# A nanobody against a bacterial FeS assembly SUF system protein

The surface this nanobody covers on its target, a bacterial FeS assembly SUF system protein, includes a helix that presents valine and leucine between glutamines, and a nearby histidine-bearing loop. All structures here are modelled, and every effect on binding comes from a calculation rather than a measurement.

Target sequence: MEPLRRRFPLGAATGEGGEVAPTPAAPPHPGGGPPGTCAPACEPLRQRVIAALHTVHDPELPADLVELGLVYRLDVEAGGQVAIAMTLTAPGCPVAQTFPGEVEQTVRQVAGVTEAKVTLVWDPPWGPDRMSQVARLQVGML

Starting nanobody: QVQLVESGGGLVQAGGSLRLSCAASGSISSFNVLGWYRQAPGKQRELVAAINRKGGILYADSVKGRFTLSRDNAKNTVYLQMNSLKPEDTAVYYCNVIQGGHYWGQGTQVTVSS

Here is the predicted structure of the unmutated complex.
């Protein structure tokens, strides 16, 4: 994995208060999916979590969170603890207060997940350059 | 709930052709994205080809120029014409619809022998 030297400054609050906000990696993660920590033993669980995240859609765009590049970091531990840093396509979105809970609930239902925590981050701001080609197709940019 | 049924898979020699079909339970003209993914043993499921409601088409680089995605709205069927098949095309091929989420068929096996 690349070093974390390119991560954006810490400024996002966590749901637990005082936790370090994850910094998105500038380069795409090899093999698809969001960057983050996962020992090799966790990889099957990580893939199930990514599949679950694909079922969750942005409130305004007809594409899922992963394809839109809204998931900045996904950390999976061997004990089934999952931490997600994500953003929304628009600052000040009225669902910002409830959407992390929806994502947490979706991830918590994944077999092997014992704990799920979602943190909204706003830096760096999301832009269309983070979208996958599938997302671009879904939203009509292709 | 969208139901998808793939057909047309099988065993074919390298250089040969197959046409995969996917019958959908709803009107395919209303779906956001229609397409095909594939999964080879030991690999992650990958996009093969997809088309959006406006006719925009995306192909994986590995199949571009060899595979053609098409649809027949009257039959609620999406097709993948696969030409110039190679052993590395061997995989289970899944029909996929994106409409509020991903919907998947059961998969059809394609095996390309050398």
């Amino acid at each position: 994995m690349e070093p974390l030297r390119r991560r954006f400054p810490l400024g996002a609050a966590t749901g637990e208060g005082g936790e370090v906000a994850p910094t998105p990696a500038a380069p795409p993660h090899p093999g698809g999916g969001p960057p983050g920590t996962c020992a090799p033993a966790c990889e099957p669980l990580r893939q199930r979590v990514i599949a679950a995240l694909h079922t969750v859609h942005d409130p305004e765009l007809p594409a899922d969170l992963v394809e839109l590049g809204l998931v900045y970091r996904l950390d999976v531990e061997a004990g089934g603890q999952v931490a997600i840093a994500m953003t929304l396509t628009a600052p000040g979105c009225p669902v910002a207060q409830t959407f992390p809970g929806e994502v947490e609930q979706t991830v918590r239902q994944v077999a092997g997940v014992t704990e799920a925590k979602v943190t909204l981050v706003w830096d760096p701001p999301w832009g269309p350059d983070r979208m996958s080609q599938v997302a671009r197709l879904q939203v009509g940019m292709l | 709930q969208v139901q998808l049924v793939e057909s047309g898979g099988g065993l074919v020699q390298a250089g040969g052709s197959l046409r995969l079909s996917c019958a959908a339970s709803g009107s395919i003209s209303s779906f956001n994205v229609l397409g095909w993914y594939r999964q080879a043993p030991g690999k992650q499921r990958e996009l093969v080809a997809a088309i959006n409601r406006k006719g925009g088409i995306l192909y994986a680089d590995s199949v571009k120029g060899r595979f053609t995605l098409s649809r027949d709205n009257a039959k609620n069927t999406v097709y993948l014409q696969m030409n110039s098949l190679k052993p590395e095309d061997t995989a289970v091929y899944y029909c996929n619809v994106i409409q509020g989420g991903h919907y998947w068929g059961q998969g059809t096996q394609v095996t390309v022998s050398s």

Numbering is sequential along each chain and follows no antibody scheme. In the starting model, the binder's Asn32 and Val33 (CDR1), Asn52 and Leu58 (CDR2), and Ile98 (CDR3) gather around the target helix from Gln133 to Gln138. Asn32 hydrogen-bonds to the backbone of target Gln138, and Asn52 to that of target Leu137. In CDR3, the backbone of Gly100 bonds to target His57. Each variant is compared with its parent, the best design so far, and all substitutions are in the binder.

## CDR2 and CDR3 beside target Leu137 and His57

Asn52Trp + Gly100Ser comes out behind the starting design in the prediction. The parent's Asn52 rests against target Leu137 while bonding to its backbone, a fit that a bulky indole may be unable to copy. The variant cannot be placed reliably on the target, however, so its contacts are unknown and neither substitution can be blamed alone.

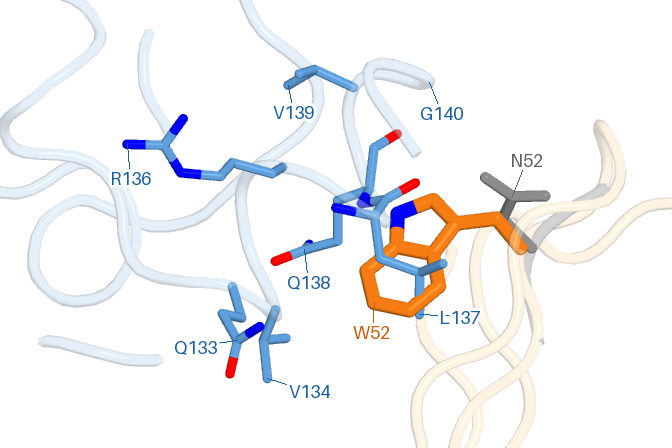
Asn52Trp laid onto the parent's pose near target Leu137 and Gln138, with the old side chain gray, the new one orange and target residues blue. The close-ups each come from a single predicted structure, whose polar contacts are dashed; the description keeps to bonds found in a majority of the models.

Asn52Lys + Ile98Val is also a poorer predicted binder. Lysine replaces the compact amide at target Leu137 with a long, charged chain, and valine shortens the side chain that meets target Gln138. Either could loosen the hold on the helix, but no dependable pose emerges to confirm it.

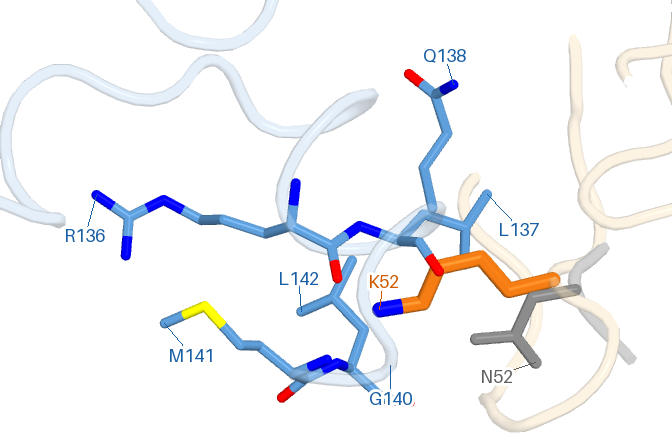
Asn52Lys laid onto the parent's pose near target Arg136, Leu137 and Gln138.

Gly101Ser leaves predicted binding about the same, and the parent stays. Serine, like glycine at this CDR3 position, only grazes target His57. A new contact between framework Gln44 and target Gly31 brings no evident benefit.

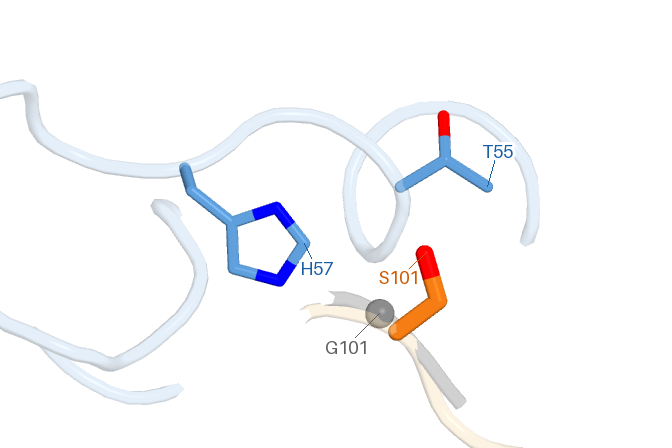
Gly101Ser beside target Thr55 and His57.

Leu58Phe + Gly101Asn gives a large predicted gain and becomes the parent. Leu58 touches target Gln133 and Val134, whereas the phenylalanine lies against Gln133 alone. Asn101 reaches target Thr55, which glycine does not. The nanobody also shifts: its Tyr37 meets target Pro30, and its His102 settles against target His54 and hydrogen-bonds to target Glu67. The benefit may come from this broader seating, and it cannot be divided between the substitutions.

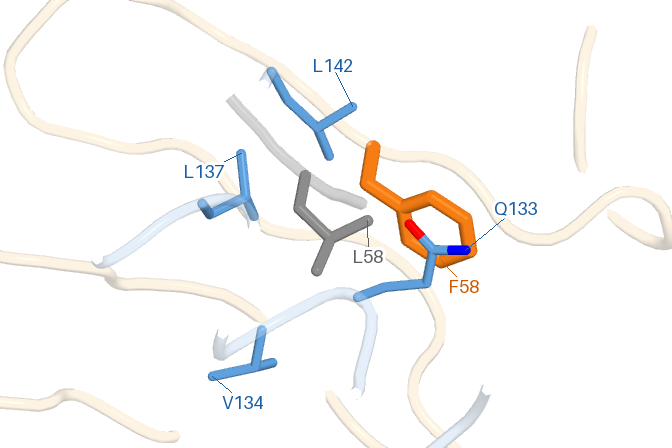
Leu58Phe with target Gln133, Val134, Leu137 and Leu142.

## Around the target helix from Gln133 to Gln138

Ile98Met + Gly100Ala is predicted to impair binding severely. In the parent, these positions supply a contact with target Gln138 and the backbone bond to target His57. Flexible methionine may fit less snugly than branched isoleucine, but without a trustworthy pose the cause remains open.

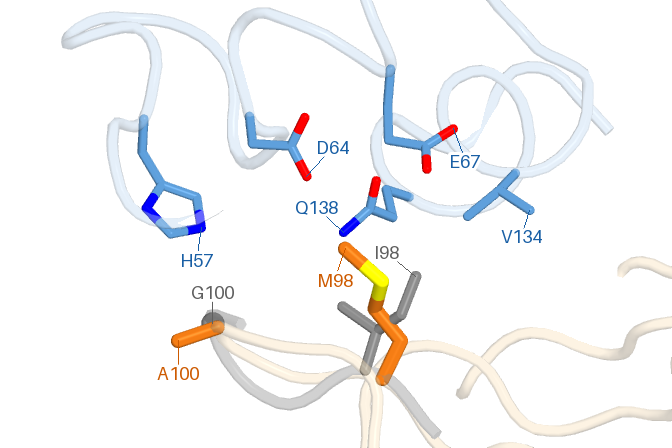
Ile98Met + Gly100Ala with target His57, Asp64, Glu67 and Gln138.

Val33Thr + Gly56Asp falls far behind in the prediction. Val33 sits against target Leu137 and Gln138, while threonine, similar in shape but polar, only brushes the helix. In CDR2, Asp56 keeps glycine's faint contact with target Leu137 but not that with Leu142. The pose moves, and binder Tyr37 leaves target Pro30. A plausible reading is that a hydroxyl or a charge is costly beside the target's leucine, where neither finds a bonding partner.

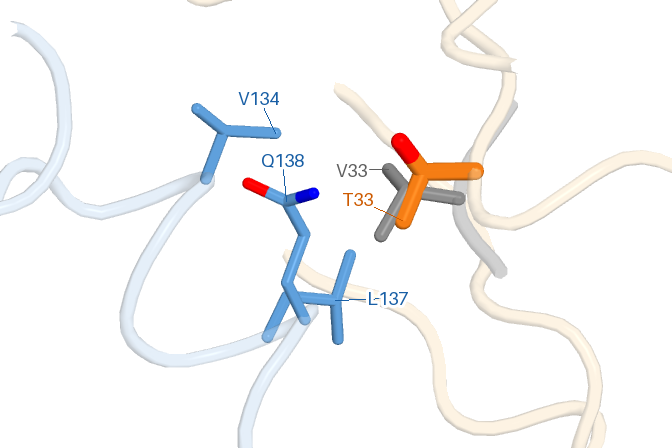
Val33Thr beside target Val134, Leu137 and Gln138.

With Phe58Tyr, predicted binding is essentially unchanged, so phenylalanine is kept. Either ring lies against target Gln133, and the added hydroxyl makes no new bond to the target. Binder His102 loses its contact with target His54, apparently at little cost.

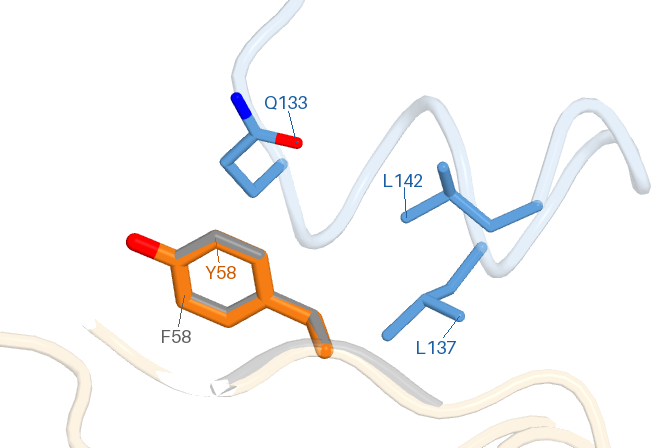
Phe58Tyr near target Gln133, Leu137 and Leu142, with the parent laid onto the new pose.

Asn52Tyr + Phe58Trp brings a large predicted loss. Both CDR2 side chains grow, one at target Leu137 and the other at target Gln133, and the amide that bonds to the helix backbone disappears. Crowding is possible, although the model settles on no reliable arrangement.

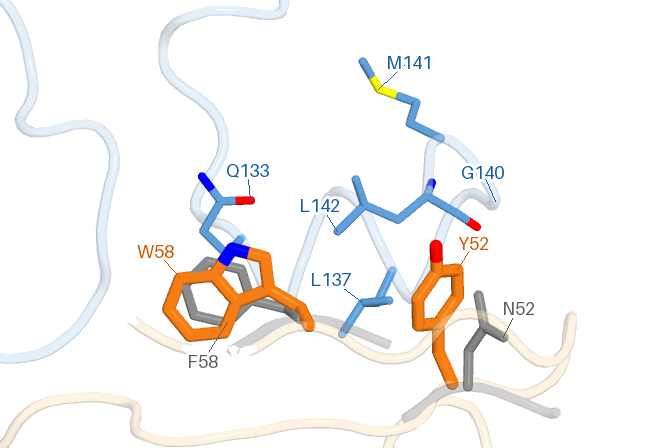
Asn52Tyr + Phe58Trp laid onto the parent's pose near target Gln133, Leu137 and Leu142.

Asn52Tyr + Gly56Asn is likewise a much poorer predicted binder, again with uncertain placement. Phe58 is intact this time, so suspicion falls on the shared tyrosine and the removal of Asn52's bond to target Leu137. Still, adding a side chain at position 56, close to target Leu137 and Leu142, may carry its own cost.

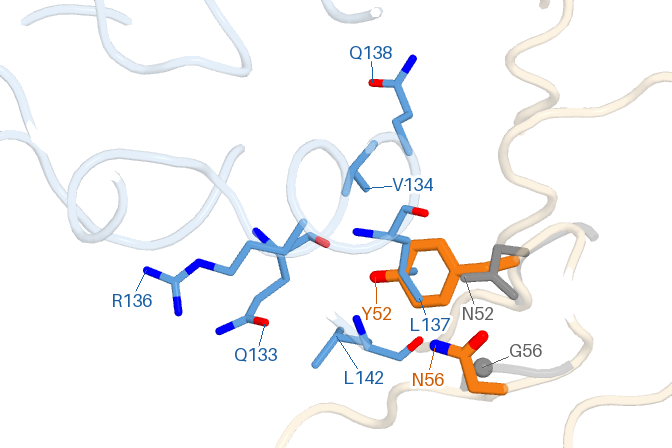
Asn52Tyr + Gly56Asn laid onto the parent's pose near target Leu137, Gln138 and Leu142.

## Target Thr55, His57 and the neighbouring helix

Asn101His is predicted to impair binding. Histidine keeps asparagine's contact with target Thr55, while binder His102 parts from target His54. That same contact disappears harmlessly with Phe58Tyr, so the contacts do not explain this result well.

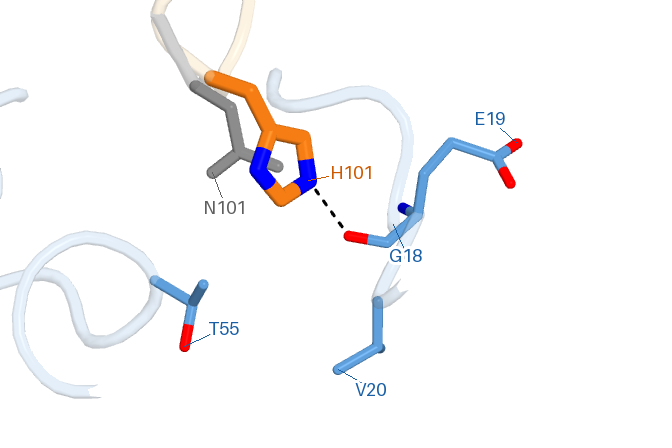
Asn101His near target Glu19, Val20 and Thr55, with the parent laid onto the new pose.

For Asn52His + Gly100Ser, the predicted loss is large. No credible pose shows what becomes of the parent's bonds to target Leu137 and His57. Histidine can form hydrogen bonds, but its ring differs from an amide in size and geometry, which may matter so near the helix. Each replacement of Asn52 has fared badly, though always alongside another substitution.

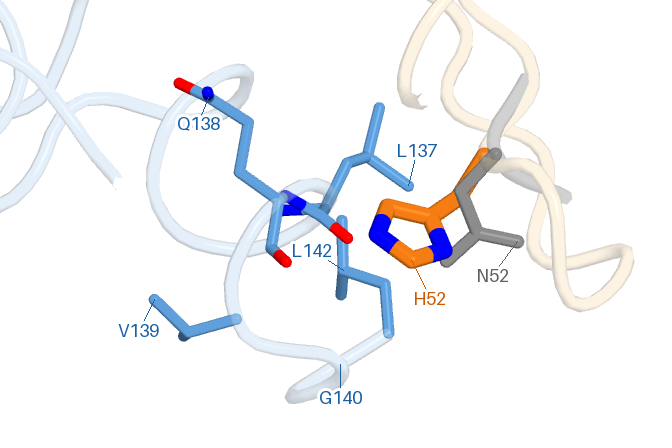
Asn52His laid onto the parent's pose near target Leu137, Gln138 and Leu142.

Ile98Tyr + Gly100Asn comes out level with the parent in the prediction and is not carried forward. Tyr98 keeps the contact with target Gln138, reaches target Glu67 and Val134, and hydrogen-bonds to the side chain and backbone of target Asp64. Asn100 retains the backbone bond to target His57, leans on that residue and bonds to target Gln138. But the nanobody shifts, pulling its Tyr37, Asn101 and His102 away from target Pro30, Thr55 and His54, respectively. Local gains seem to be cancelled by losses elsewhere.

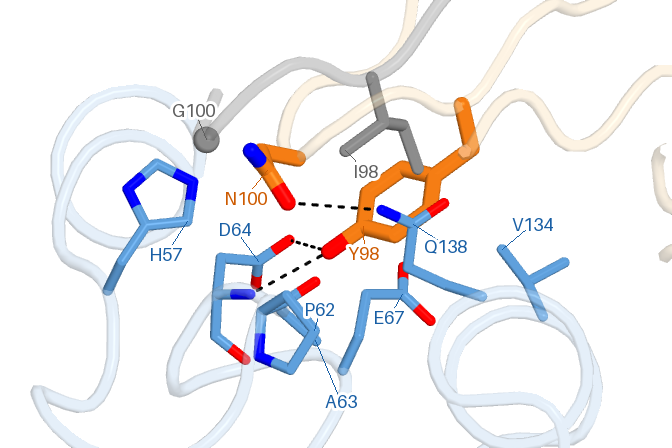
Ile98Tyr + Gly100Asn with target His57, Asp64, Glu67, Val134 and Gln138.

Gly100Arg + Asn101Phe is predicted to improve binding and becomes the parent. Arg100 preserves the backbone bond to target His57 and now also rests against that residue. Where Asn101 meets only target Thr55, Phe101 spreads across Thr55, His57 and the target loop from Glu19 to Pro22. In the shifted pose, binder Tyr103 meets target Pro22 and binder Asn52 bonds to the backbone of target Leu142, while binder His102 leaves target His54. A nonpolar ring suits the loop's valine, alanine and proline, which may be why phenylalanine fares better than the more polar histidine. Arginine's share of the gain cannot be separated, however.

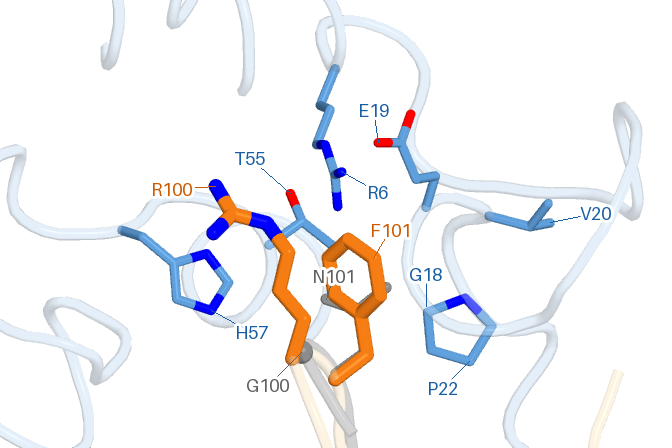
Gly100Arg + Asn101Phe near target Glu19, Val20, Pro22, Thr55 and His57, with the parent laid onto the new pose.

## The base of CDR1 and the flanks of CDR3

Leu34Ala comes out ahead in the prediction and is carried forward. Neither side chain at this CDR1 position makes a lasting contact with the target, and binder Asn52 even loses its bond to target Leu142. The contacts do not account for the gain. This position usually faces into the nanobody's core, so a smaller residue might let the loops settle differently.

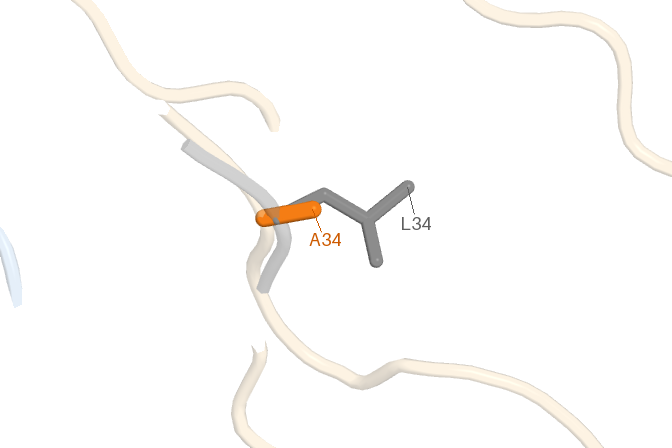
Leu34Ala, with no target residue close enough to be drawn.

Gln99Asp + His102Gln is a far poorer predicted binder. Gln99 lies against target Glu19, whereas aspartate has no stable contact, perhaps because the negative charges repel. Gln102 still hydrogen-bonds to target Glu67 but lacks histidine's close packing there. As the pose shifts, binder Phe101 loses target Ala21 and Pro22, and binder Tyr103 loses a hydrogen bond to target Glu19. A contact gained between binder Tyr37 and target Pro30 does not make up the difference.

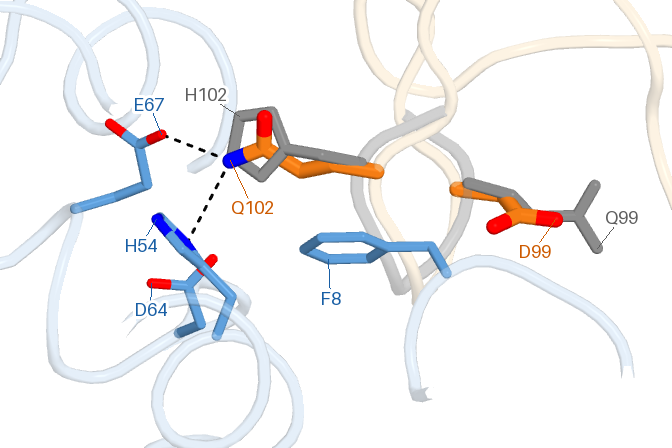
Gln99Asp + His102Gln near target His54, Asp64 and Glu67, with the parent laid onto the new pose.

## The whole interface

The best design carries Leu34Ala + Leu58Phe + Gly100Arg + Gly101Phe relative to the start. It is a far better predicted binder than the starting nanobody, and its interface is modelled with confidence.

Final sequence: QVQLVESGGGLVQAGGSLRLSCAASGSISSFNVAGWYRQAPGKQRELVAAINRKGGIFYADSVKGRFTLSRDNAKNTVYLQMNSLKPEDTAVYYCNVIQRFHYWGQGTQVTVSS

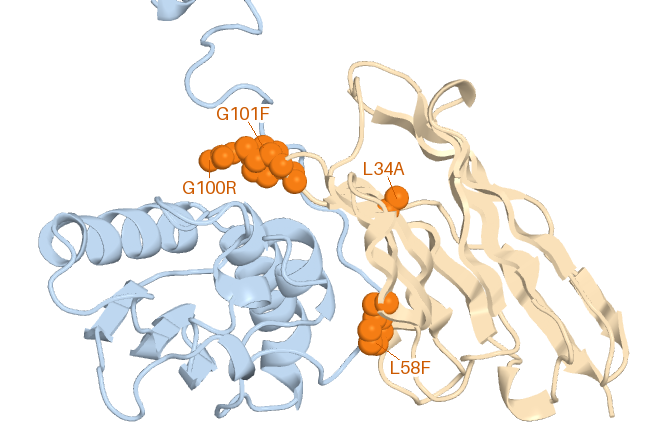
The final complex, with the target pale blue, the binder pale orange and the side chains that differ from the start as orange spheres.

Along the target helix, the predictions favor a compact amide at binder position 52 to bond with the backbone of target Leu137, nonpolar Val33 beside it, and phenylalanine or tyrosine at 58 against target Gln133. Binder Asn32 and Ile98 cover target Gln138. Away from the contact surface, alanine is preferred to leucine at binder position 34.

In CDR3, they favor a nonpolar aromatic ring at 101, bridging target Thr55 and His57 to the Glu19 to Pro22 loop. Position 100 supplies a backbone bond to target His57 and has room for arginine. Binder Gln99 and Tyr103 engage target Glu19, and binder His102 both bonds to and rests on target Glu67. Framework Gln39, Arg45, Tyr94 and Trp104 extend the interface over target Pro27 to His29, though no variant tests them.

The predictions argue against histidine at binder position 101. Less certainly, because the evidence comes from paired substitutions, they also disfavor larger residues at 52, added polarity at 33 or 56, an acid at 99 facing target Glu19, and loss of the ring at 102.